# Editing a nanobody against a DUF2283 domain-containing protein

The target was a bacterial DUF2283 domain-containing protein.

Target sequence: MKVHYDEKSDAVYIRLDDKQKIIESKEVESGVILDFDVNGKVIGVEILNVKDRIGSDQLKELKFQVAN

Starting nanobody (VHH), numbered sequentially rather than by an antibody scheme: DVQLVESGGGLVNPGGSLRLSCAASGRTISKYSTGWFRQAPGKEREFVVAINRKGITVDAVSLEGRFTISRDNAKNTVYLQINSLRPEDTAVYYCASGLHLMLDLLPDEEFYQYWGQGTLVTVSS

In silico complex, binder last:
């Protein structure tokens, strides 16, 4: 899983599976794009306008936690 | 259905300039990203330049800024201005359309769902 932020575009991309090819992409909500493989699985997510969603200071840190 | 049609290719002298057009139908270009790619004889297709829906551009550093993308939303058309043409610029040029905004994704062909047929640019001495 790869996650990165592009400050110029103000977008985050999350690649869940980098071994499968994207065959279709859809903007499912304003500023939320899903990428699908041949089996219909989501393998990528792009989120736009990230500063409006979480604030600039939140972009310095990513916390990944496993819930019980 | 989304269709992209390139035009403006042809034979040009070294040092000259050429403007390619990519006319789109079935999709409003201002809501999407558009990229230009090229394929020279015997080589893999390579990224040239792209513009995202916010109008922000990214280009291939190796092309030294000689390639400029622009768009005319009223005509639903994207342009590629090529300056200071060199023989190594001889290639079929393709436009492509995709959803993604992030600039570091735009050089990768995987992020483009629709492609034009290509237009040939030949640079001769």

All structures here were computed, and every effect on binding is an estimate drawn from them that no experiment has checked.

## 1. K54R

The first variant replaced Lys54 in the binder's CDR2, which hydrogen-bonded to the backbone of target Ser9, with arginine. Predicted affinity was about the same, so the starting design remained the parent sequence, the one on which the next edit was made.

Arg54 kept the bond to Ser9 and added one to target Asn49, but binder Leu101 lost its backbone hydrogen bond to Ser9. The gain and the loss may have offset each other.

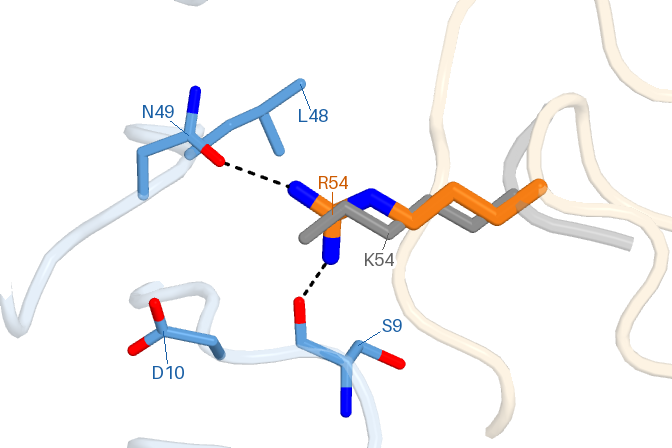
The K54R edit, with the old side chain in gray, the new one in orange, and target Ser9, Asp10, Leu48 and Asn49 in blue. Each close-up shows one of several predicted models, with close polar atoms joined by dashes; a bond that most other predictions lack is treated as absent in the text.

## 2. L103K

Leu103, in the binder's CDR3, lay against target Lys8 and made a backbone hydrogen bond to target Asp6. With lysine in its place, the variant was predicted to bind more weakly, and the edit was dropped.

The variant could not be placed reliably on the target, so its contacts were unknown. One plausible reason for the decline is that a positive charge was unwelcome beside Lys8, whose hydrocarbon stem had offered leucine a surface to rest on.

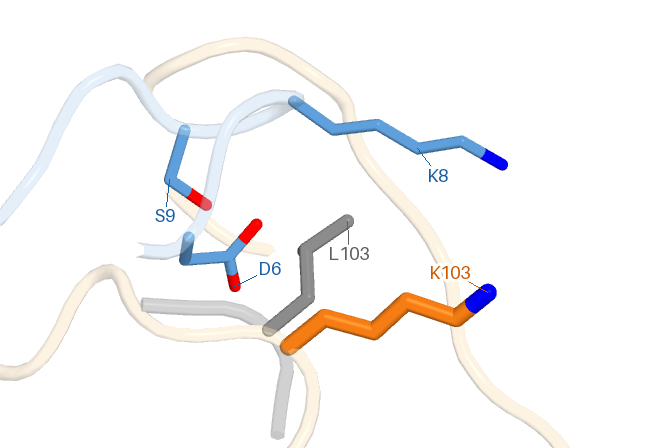
The L103K edit, with target Asp6, Lys8 and Ser9.

## 3. D104S

Next along CDR3, Asp104 hydrogen-bonded to target His4 and was changed to the smaller, uncharged serine. This variant was expected to bind about as well as the parent sequence, which stayed in place.

Ser104 made no consistent contact with the target, and binder Gln113 lost its hydrogen bond to target Ser25. Apparently neither bond was essential. Hydrogen bonds often bring little net benefit when water can satisfy the same groups.

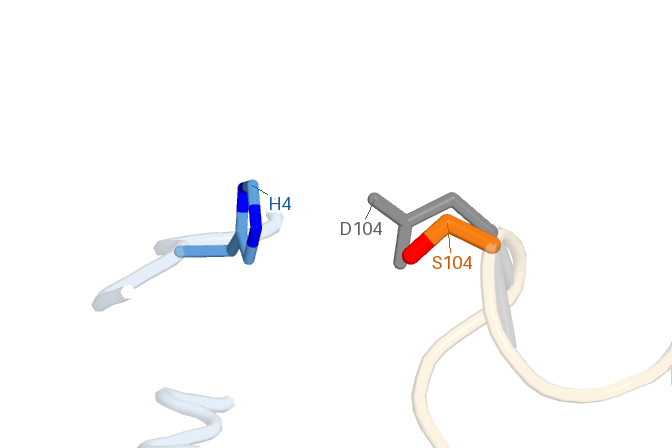
The D104S edit, with target His4.

## 4. D104P

The same binder aspartate, the partner of target His4, was then changed to proline. Predicted affinity was far lower, and Asp104 was retained.

No dependable model of the complex emerged. Because serine had given up the His4 bond at no evident cost, the likelier cause was proline itself. Its ring restricts the backbone and removes the amide hydrogen, either of which could have disturbed the shape of CDR3.

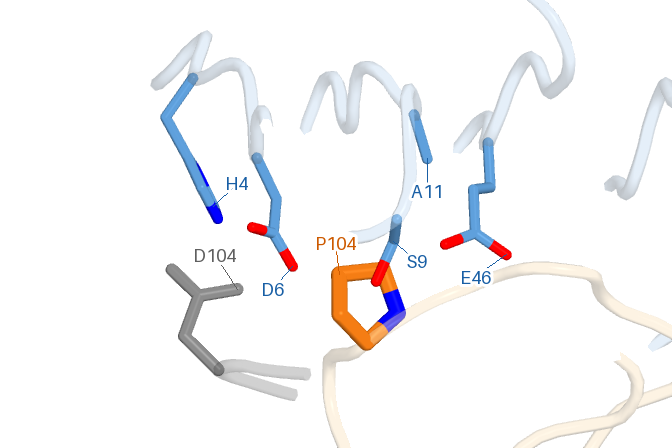
The D104P edit, laid onto the parent sequence's pose, with target His4, Asp6, Ser9, Ala11 and Glu46.

## 5. P107L

This edit put leucine in place of Pro107, a CDR3 residue with no persistent contact with the target. The variant was a better predicted binder and became the parent sequence.

Leu107 had no persistent target contact either, so the contacts did not explain the gain. Removing proline may have let the loop settle more comfortably, or leucine may have packed better within the nanobody, but both ideas are conjecture.

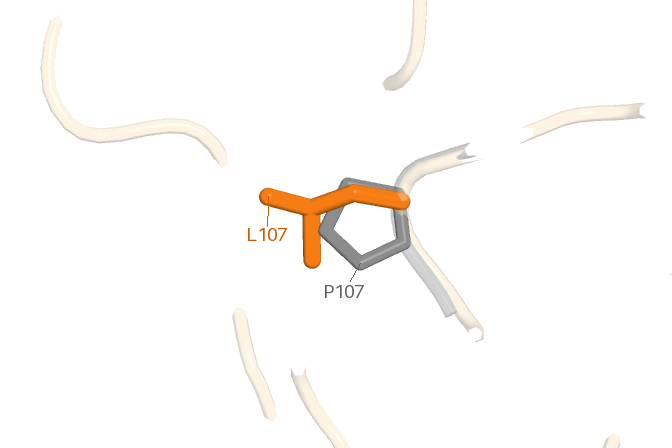
The P107L edit, with no target residue near enough to be drawn.

## 6. L105F

Binder Leu105, in CDR3, rested against the ring of target Tyr13 and was exchanged for phenylalanine. The variant was expected to be a much weaker binder than the parent sequence and was set aside.

Phe105 still touched Tyr13, but binder Phe111 no longer did. A new hydrogen bond between binder Lys54 and target Asn49 evidently did not compensate. The larger, rigid ring may have crowded a patch that leucine had shared with Phe111.

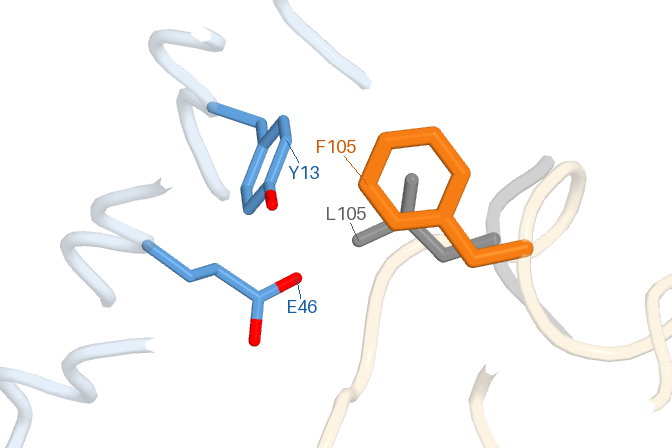
The L105F edit, with target Tyr13 and Glu46.

## 7. R53K

In the binder's CDR2, Arg53 formed a salt bridge with target Glu27. Substituting lysine, which carries the same charge on a shorter side chain, left predicted affinity essentially unchanged. The parent sequence kept its arginine.

Lys53 only grazed target Glu27, Ile33 and Leu48, and the backbone hydrogen bond from binder Leu101 to target Ser9 disappeared. The exact geometry of the salt bridge therefore seemed unimportant, although the value of the positive charge itself went untested.

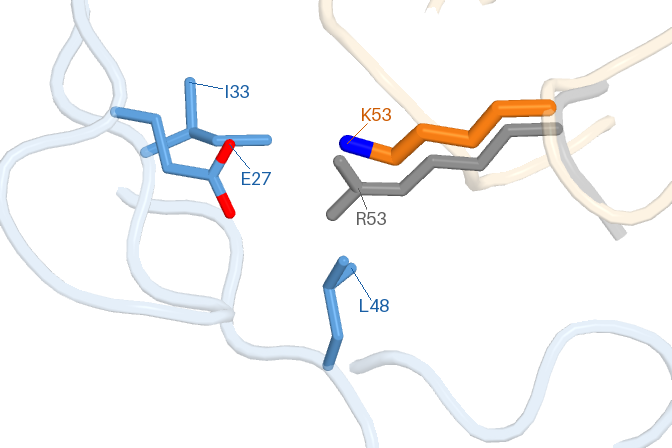
The R53K edit, with target Glu27, Ile33 and Leu48.

## 8. L103A

Binder Leu103, whose contact in the current parent sequence was a backbone hydrogen bond to target Asp6, was trimmed to alanine. The variant was predicted to bind about equally well and was not carried forward.

Ala103 made only glancing contact with target Asp6 and Ser9, and binder Leu101 stopped packing against Ser9. Since most of the side chain could be removed, the earlier result with lysine probably reflected what lysine introduced more than the loss of leucine.

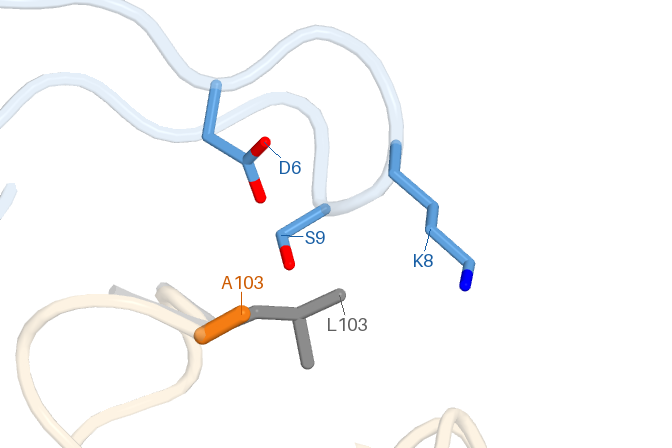
The L103A edit, with target Asp6, Lys8 and Ser9.

## 9. M102T

Met102 in CDR3 spread across target His4, Tyr5, Asp6, Ala11, Val12 and Tyr13, while its backbone hydrogen-bonded to target Glu46. It was replaced by threonine. The variant was predicted to bind more tightly, and the parent sequence now carried M102T/P107L.

Thr102 packed against just His4 and Asp6, but it kept the backbone bond to Glu46 and added a side-chain hydrogen bond to the same residue. Elsewhere, binder Lys54 bonded to target Asn49 and binder Ile56 settled against target Lys8 and Ser9, while binder Leu101 lost its packing on Ser9.

A short side chain with a hydroxyl may have suited the carboxylate of Glu46 and let CDR2 lie closer. Methionine's broader reach had not meant a better predicted fit.

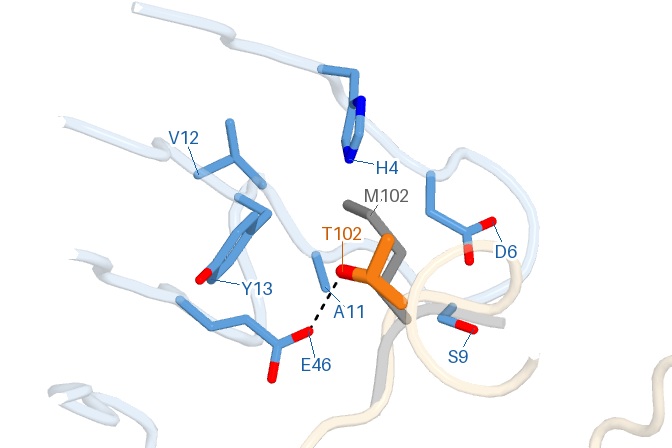
The M102T edit, with target His4, Asp6, Ser9, Ala11, Val12, Tyr13 and Glu46.

## 10. K54R

Arginine again replaced binder Lys54, which by now hydrogen-bonded to both Asn49 and the backbone of Ser9 on the target. Predicted affinity hardly moved, and lysine stayed.

Arg54 made the same bonds, while binder Ile56 lost contact with Ser9. In both backgrounds, either long, positively charged hydrogen-bond donor seemed able to fill this position.

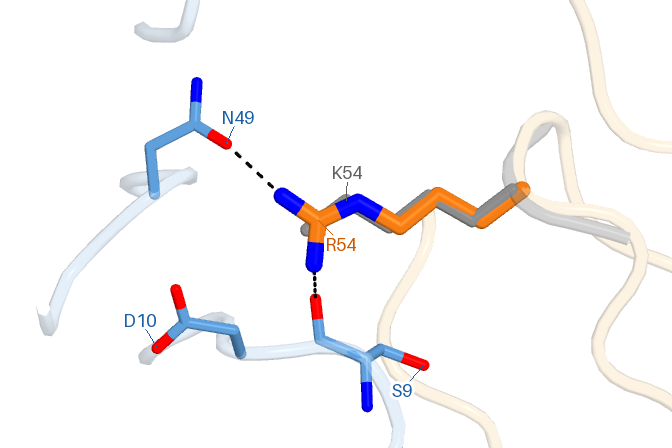
The K54R edit, with target Ser9, Asp10 and Asn49.

## 11. I56L

Ile56 in CDR2, which lay against target Lys8 and Ser9, was swapped for its isomer leucine. The result was a comparable predicted binder, and the parent sequence was unchanged.

Leu56 covered the same residues, although binder Lys54 lost its bond to target Asn49 and binder Leu103 lost its contact with Lys8. This target loop seemed indifferent to where the side chain branched.

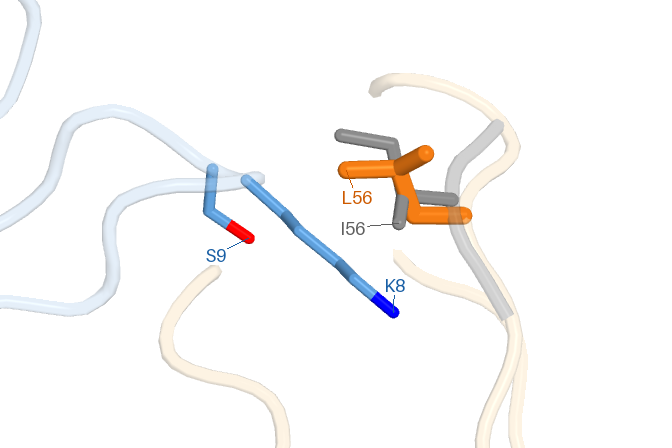
The I56L edit, with target Lys8 and Ser9.

## 12. I56F

Phenylalanine was next at binder position 56, bringing an aromatic ring to where isoleucine met target Lys8 and Ser9. The variant was predicted to bind neither better nor worse, so isoleucine remained.

Phe56 lay against the same pair of residues, with no changes elsewhere. Together with the leucine variant, this suggested an open surface that accepted extra bulk without rewarding it.

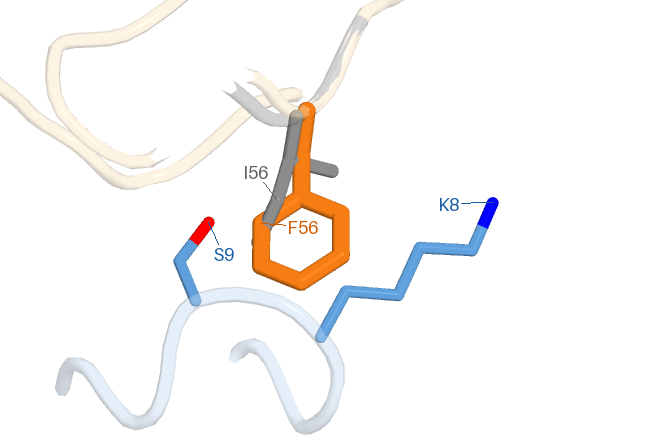
The I56F edit, with target Lys8 and Ser9.

## 13. L105H

Back in CDR3, Leu105, the neighbor of target Tyr13, was changed to histidine. This variant was a far poorer predicted binder and was discarded.

His105 still contacted Tyr13, but binder Thr102 lost its backbone hydrogen bond to target Glu46. Histidine and phenylalanine differ in polarity, yet each put a flat ring here and each cost another CDR3 residue a contact. That pointed to shape as a shared problem.

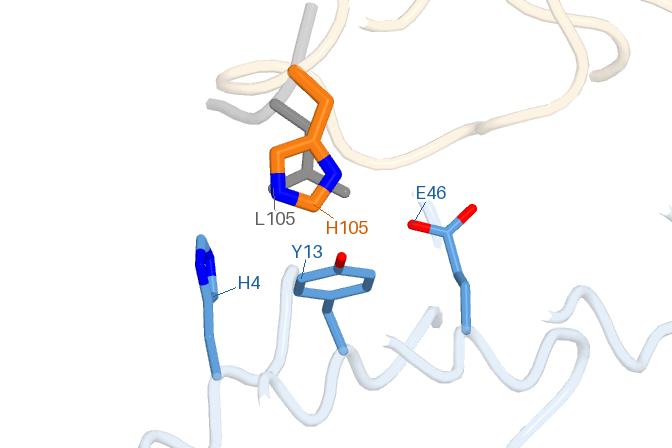
The L105H edit, with target His4, Tyr13 and Glu46.

## 14. L105I

Isoleucine then took the place of binder Leu105 beside target Tyr13. Predicted affinity was similar to that of the parent sequence, which kept leucine.

Ile105 preserved the packing against Tyr13, and binder Thr102 gained a contact with that tyrosine too. Read alongside the phenylalanine and histidine variants, this suggested that the site needed an aliphatic side chain of roughly leucine's size, with either branching pattern.

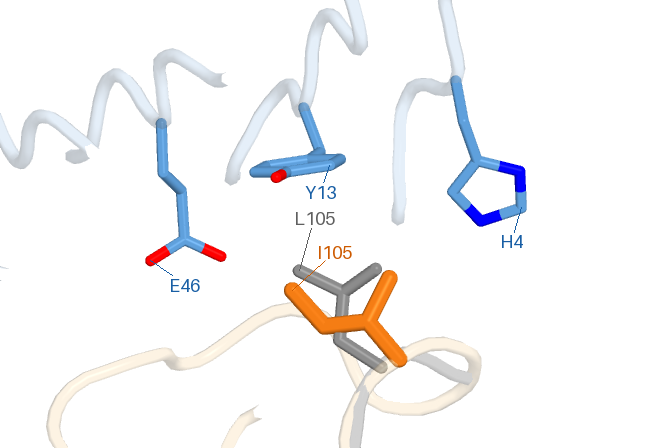
The L105I edit, with target His4, Tyr13 and Glu46.

## 15. N52F

Asn52 in CDR2 hydrogen-bonded to target Ser9 in the parent sequence. With phenylalanine there, the nanobody was predicted to bind much worse, and the edit was rejected.

Its position on the target was too uncertain for contacts to be read. Phenylalanine cannot make asparagine's side-chain hydrogen bonds and needs more room, so lost bonding, crowding or both could have been responsible.

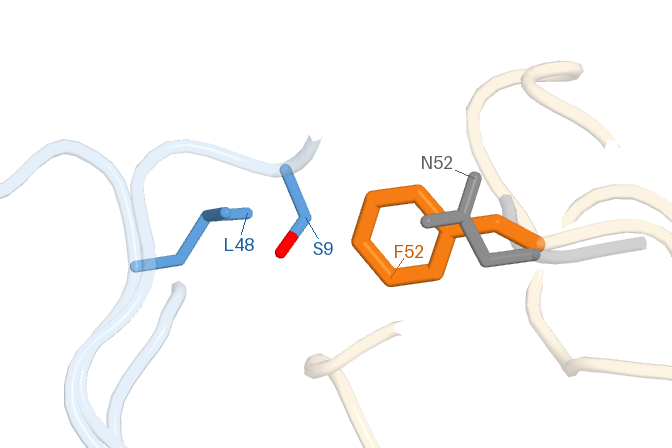
The N52F edit, with target Ser9 and Leu48.

## 16. L99D

Leu99, near the start of CDR3, lay across target Ser25, Lys26 and Ile33. It was replaced by negatively charged aspartate. The variant was expected to be about as strong a binder as the parent sequence and was not adopted.

Asp99 retained only the contact with Ser25. Leucine's packing may have been worth little, or a general attraction to the positive Lys26 may have made up for it, though no salt bridge was seen.

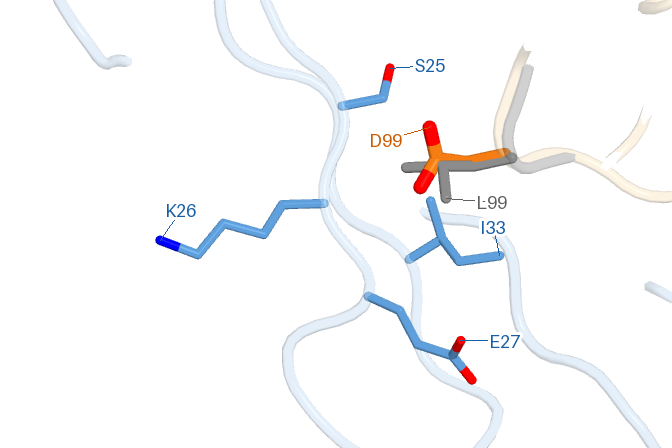
The L99D edit, with target Ser25, Lys26, Glu27 and Ile33.

## 17. F111W

Phe111 in CDR3 sat against target Tyr13 and Ile22 and was enlarged to tryptophan. The variant was predicted to bind far more weakly, so phenylalanine was kept.

Trp111 touched the same residues, leaving the decline unexplained by contacts alone. The larger ring system may have fitted poorly, which would agree with the sensitivity to shape at binder position 105, also next to Tyr13.

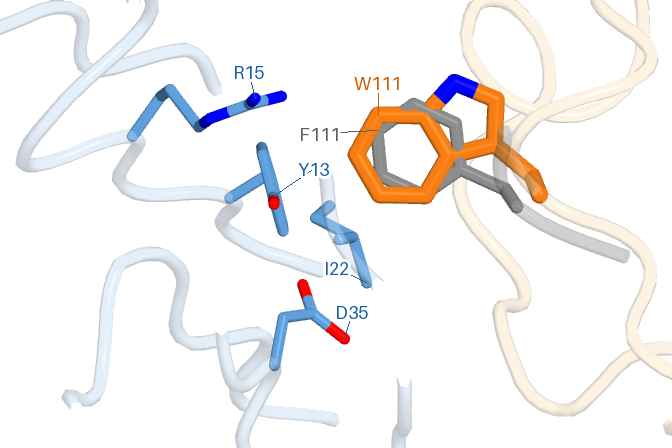
The F111W edit, with target Tyr13, Arg15, Ile22 and Asp35.

## 18. L101V

Leu101 in CDR3 leaned on target Leu48 and made backbone hydrogen bonds to target Ser9 and Glu46. It was shortened to valine. Predicted affinity was higher, and the edit joined the parent sequence.

Val101 kept the contact with Leu48 and the bond to Glu46, but not the bond to Ser9. New packing appeared between binder Arg53 and target Leu48, and between binder His100 and target Asp35. The smaller side chain may have let these neighbors approach, and valine's preference for an extended backbone may have suited bonding to the target strand that carries Glu46.

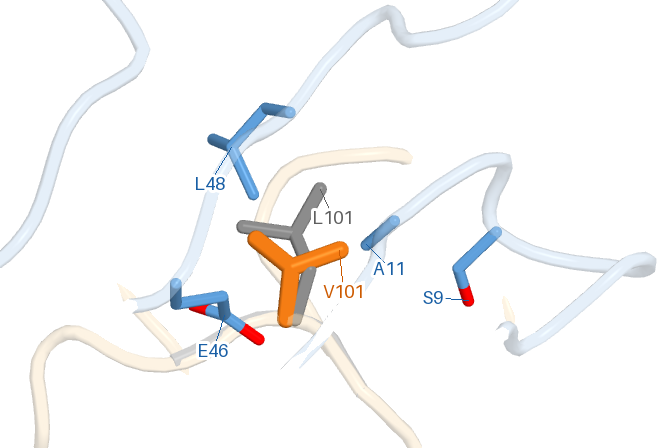
The L101V edit, with target Ser9, Ala11, Glu46 and Leu48.

## The final design and what the target favors

The best design carried L101V/M102T/P107L, all in CDR3. It was expected to be a much stronger binder than the starting nanobody, and its interface was modeled with confidence.

Final sequence: DVQLVESGGGLVNPGGSLRLSCAASGRTISKYSTGWFRQAPGKEREFVVAINRKGITVDAVSLEGRFTISRDNAKNTVYLQINSLRPEDTAVYYCASGLHVTLDLLLDEEFYQYWGQGTLVTVSS

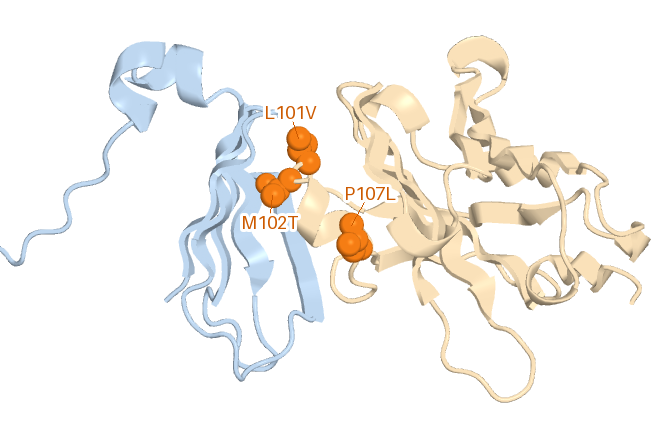
The whole final complex, with the target in pale blue, the binder in pale orange and the side chains changed by L101V/M102T/P107L as orange spheres.

The predictions favor a CDR3 that holds the target's strands through backbone hydrogen bonds, from binder positions 101 and 102 to Glu46 and from 103 to Asp6. Compact, beta-branched side chains did best at the first two: valine at 101 against target Leu48, and threonine at 102, offering its hydroxyl to Glu46. Leucine was preferred to proline at binder position 107, for reasons the contacts did not reveal.

Around target Tyr13, the predictions favor closely matched nonpolar shapes, with leucine or isoleucine at binder position 105 and phenylalanine at 111. Near target Ser9, they favor asparagine over phenylalanine at 52, and accept lysine or arginine at 54 and various hydrophobic residues at 56. Binder positions 53 and 99 also tolerated the edits tried. In the final model, binder His100 bonded to target Asp35 and binder Glu110 formed a salt bridge with target Arg15, but neither was edited, so their importance is unknown.

The binder edits to avoid, by these predictions, are aromatic rings at 105, tryptophan at 111, phenylalanine at 52, proline at 104, and lysine at 103 beside the target's Lys8.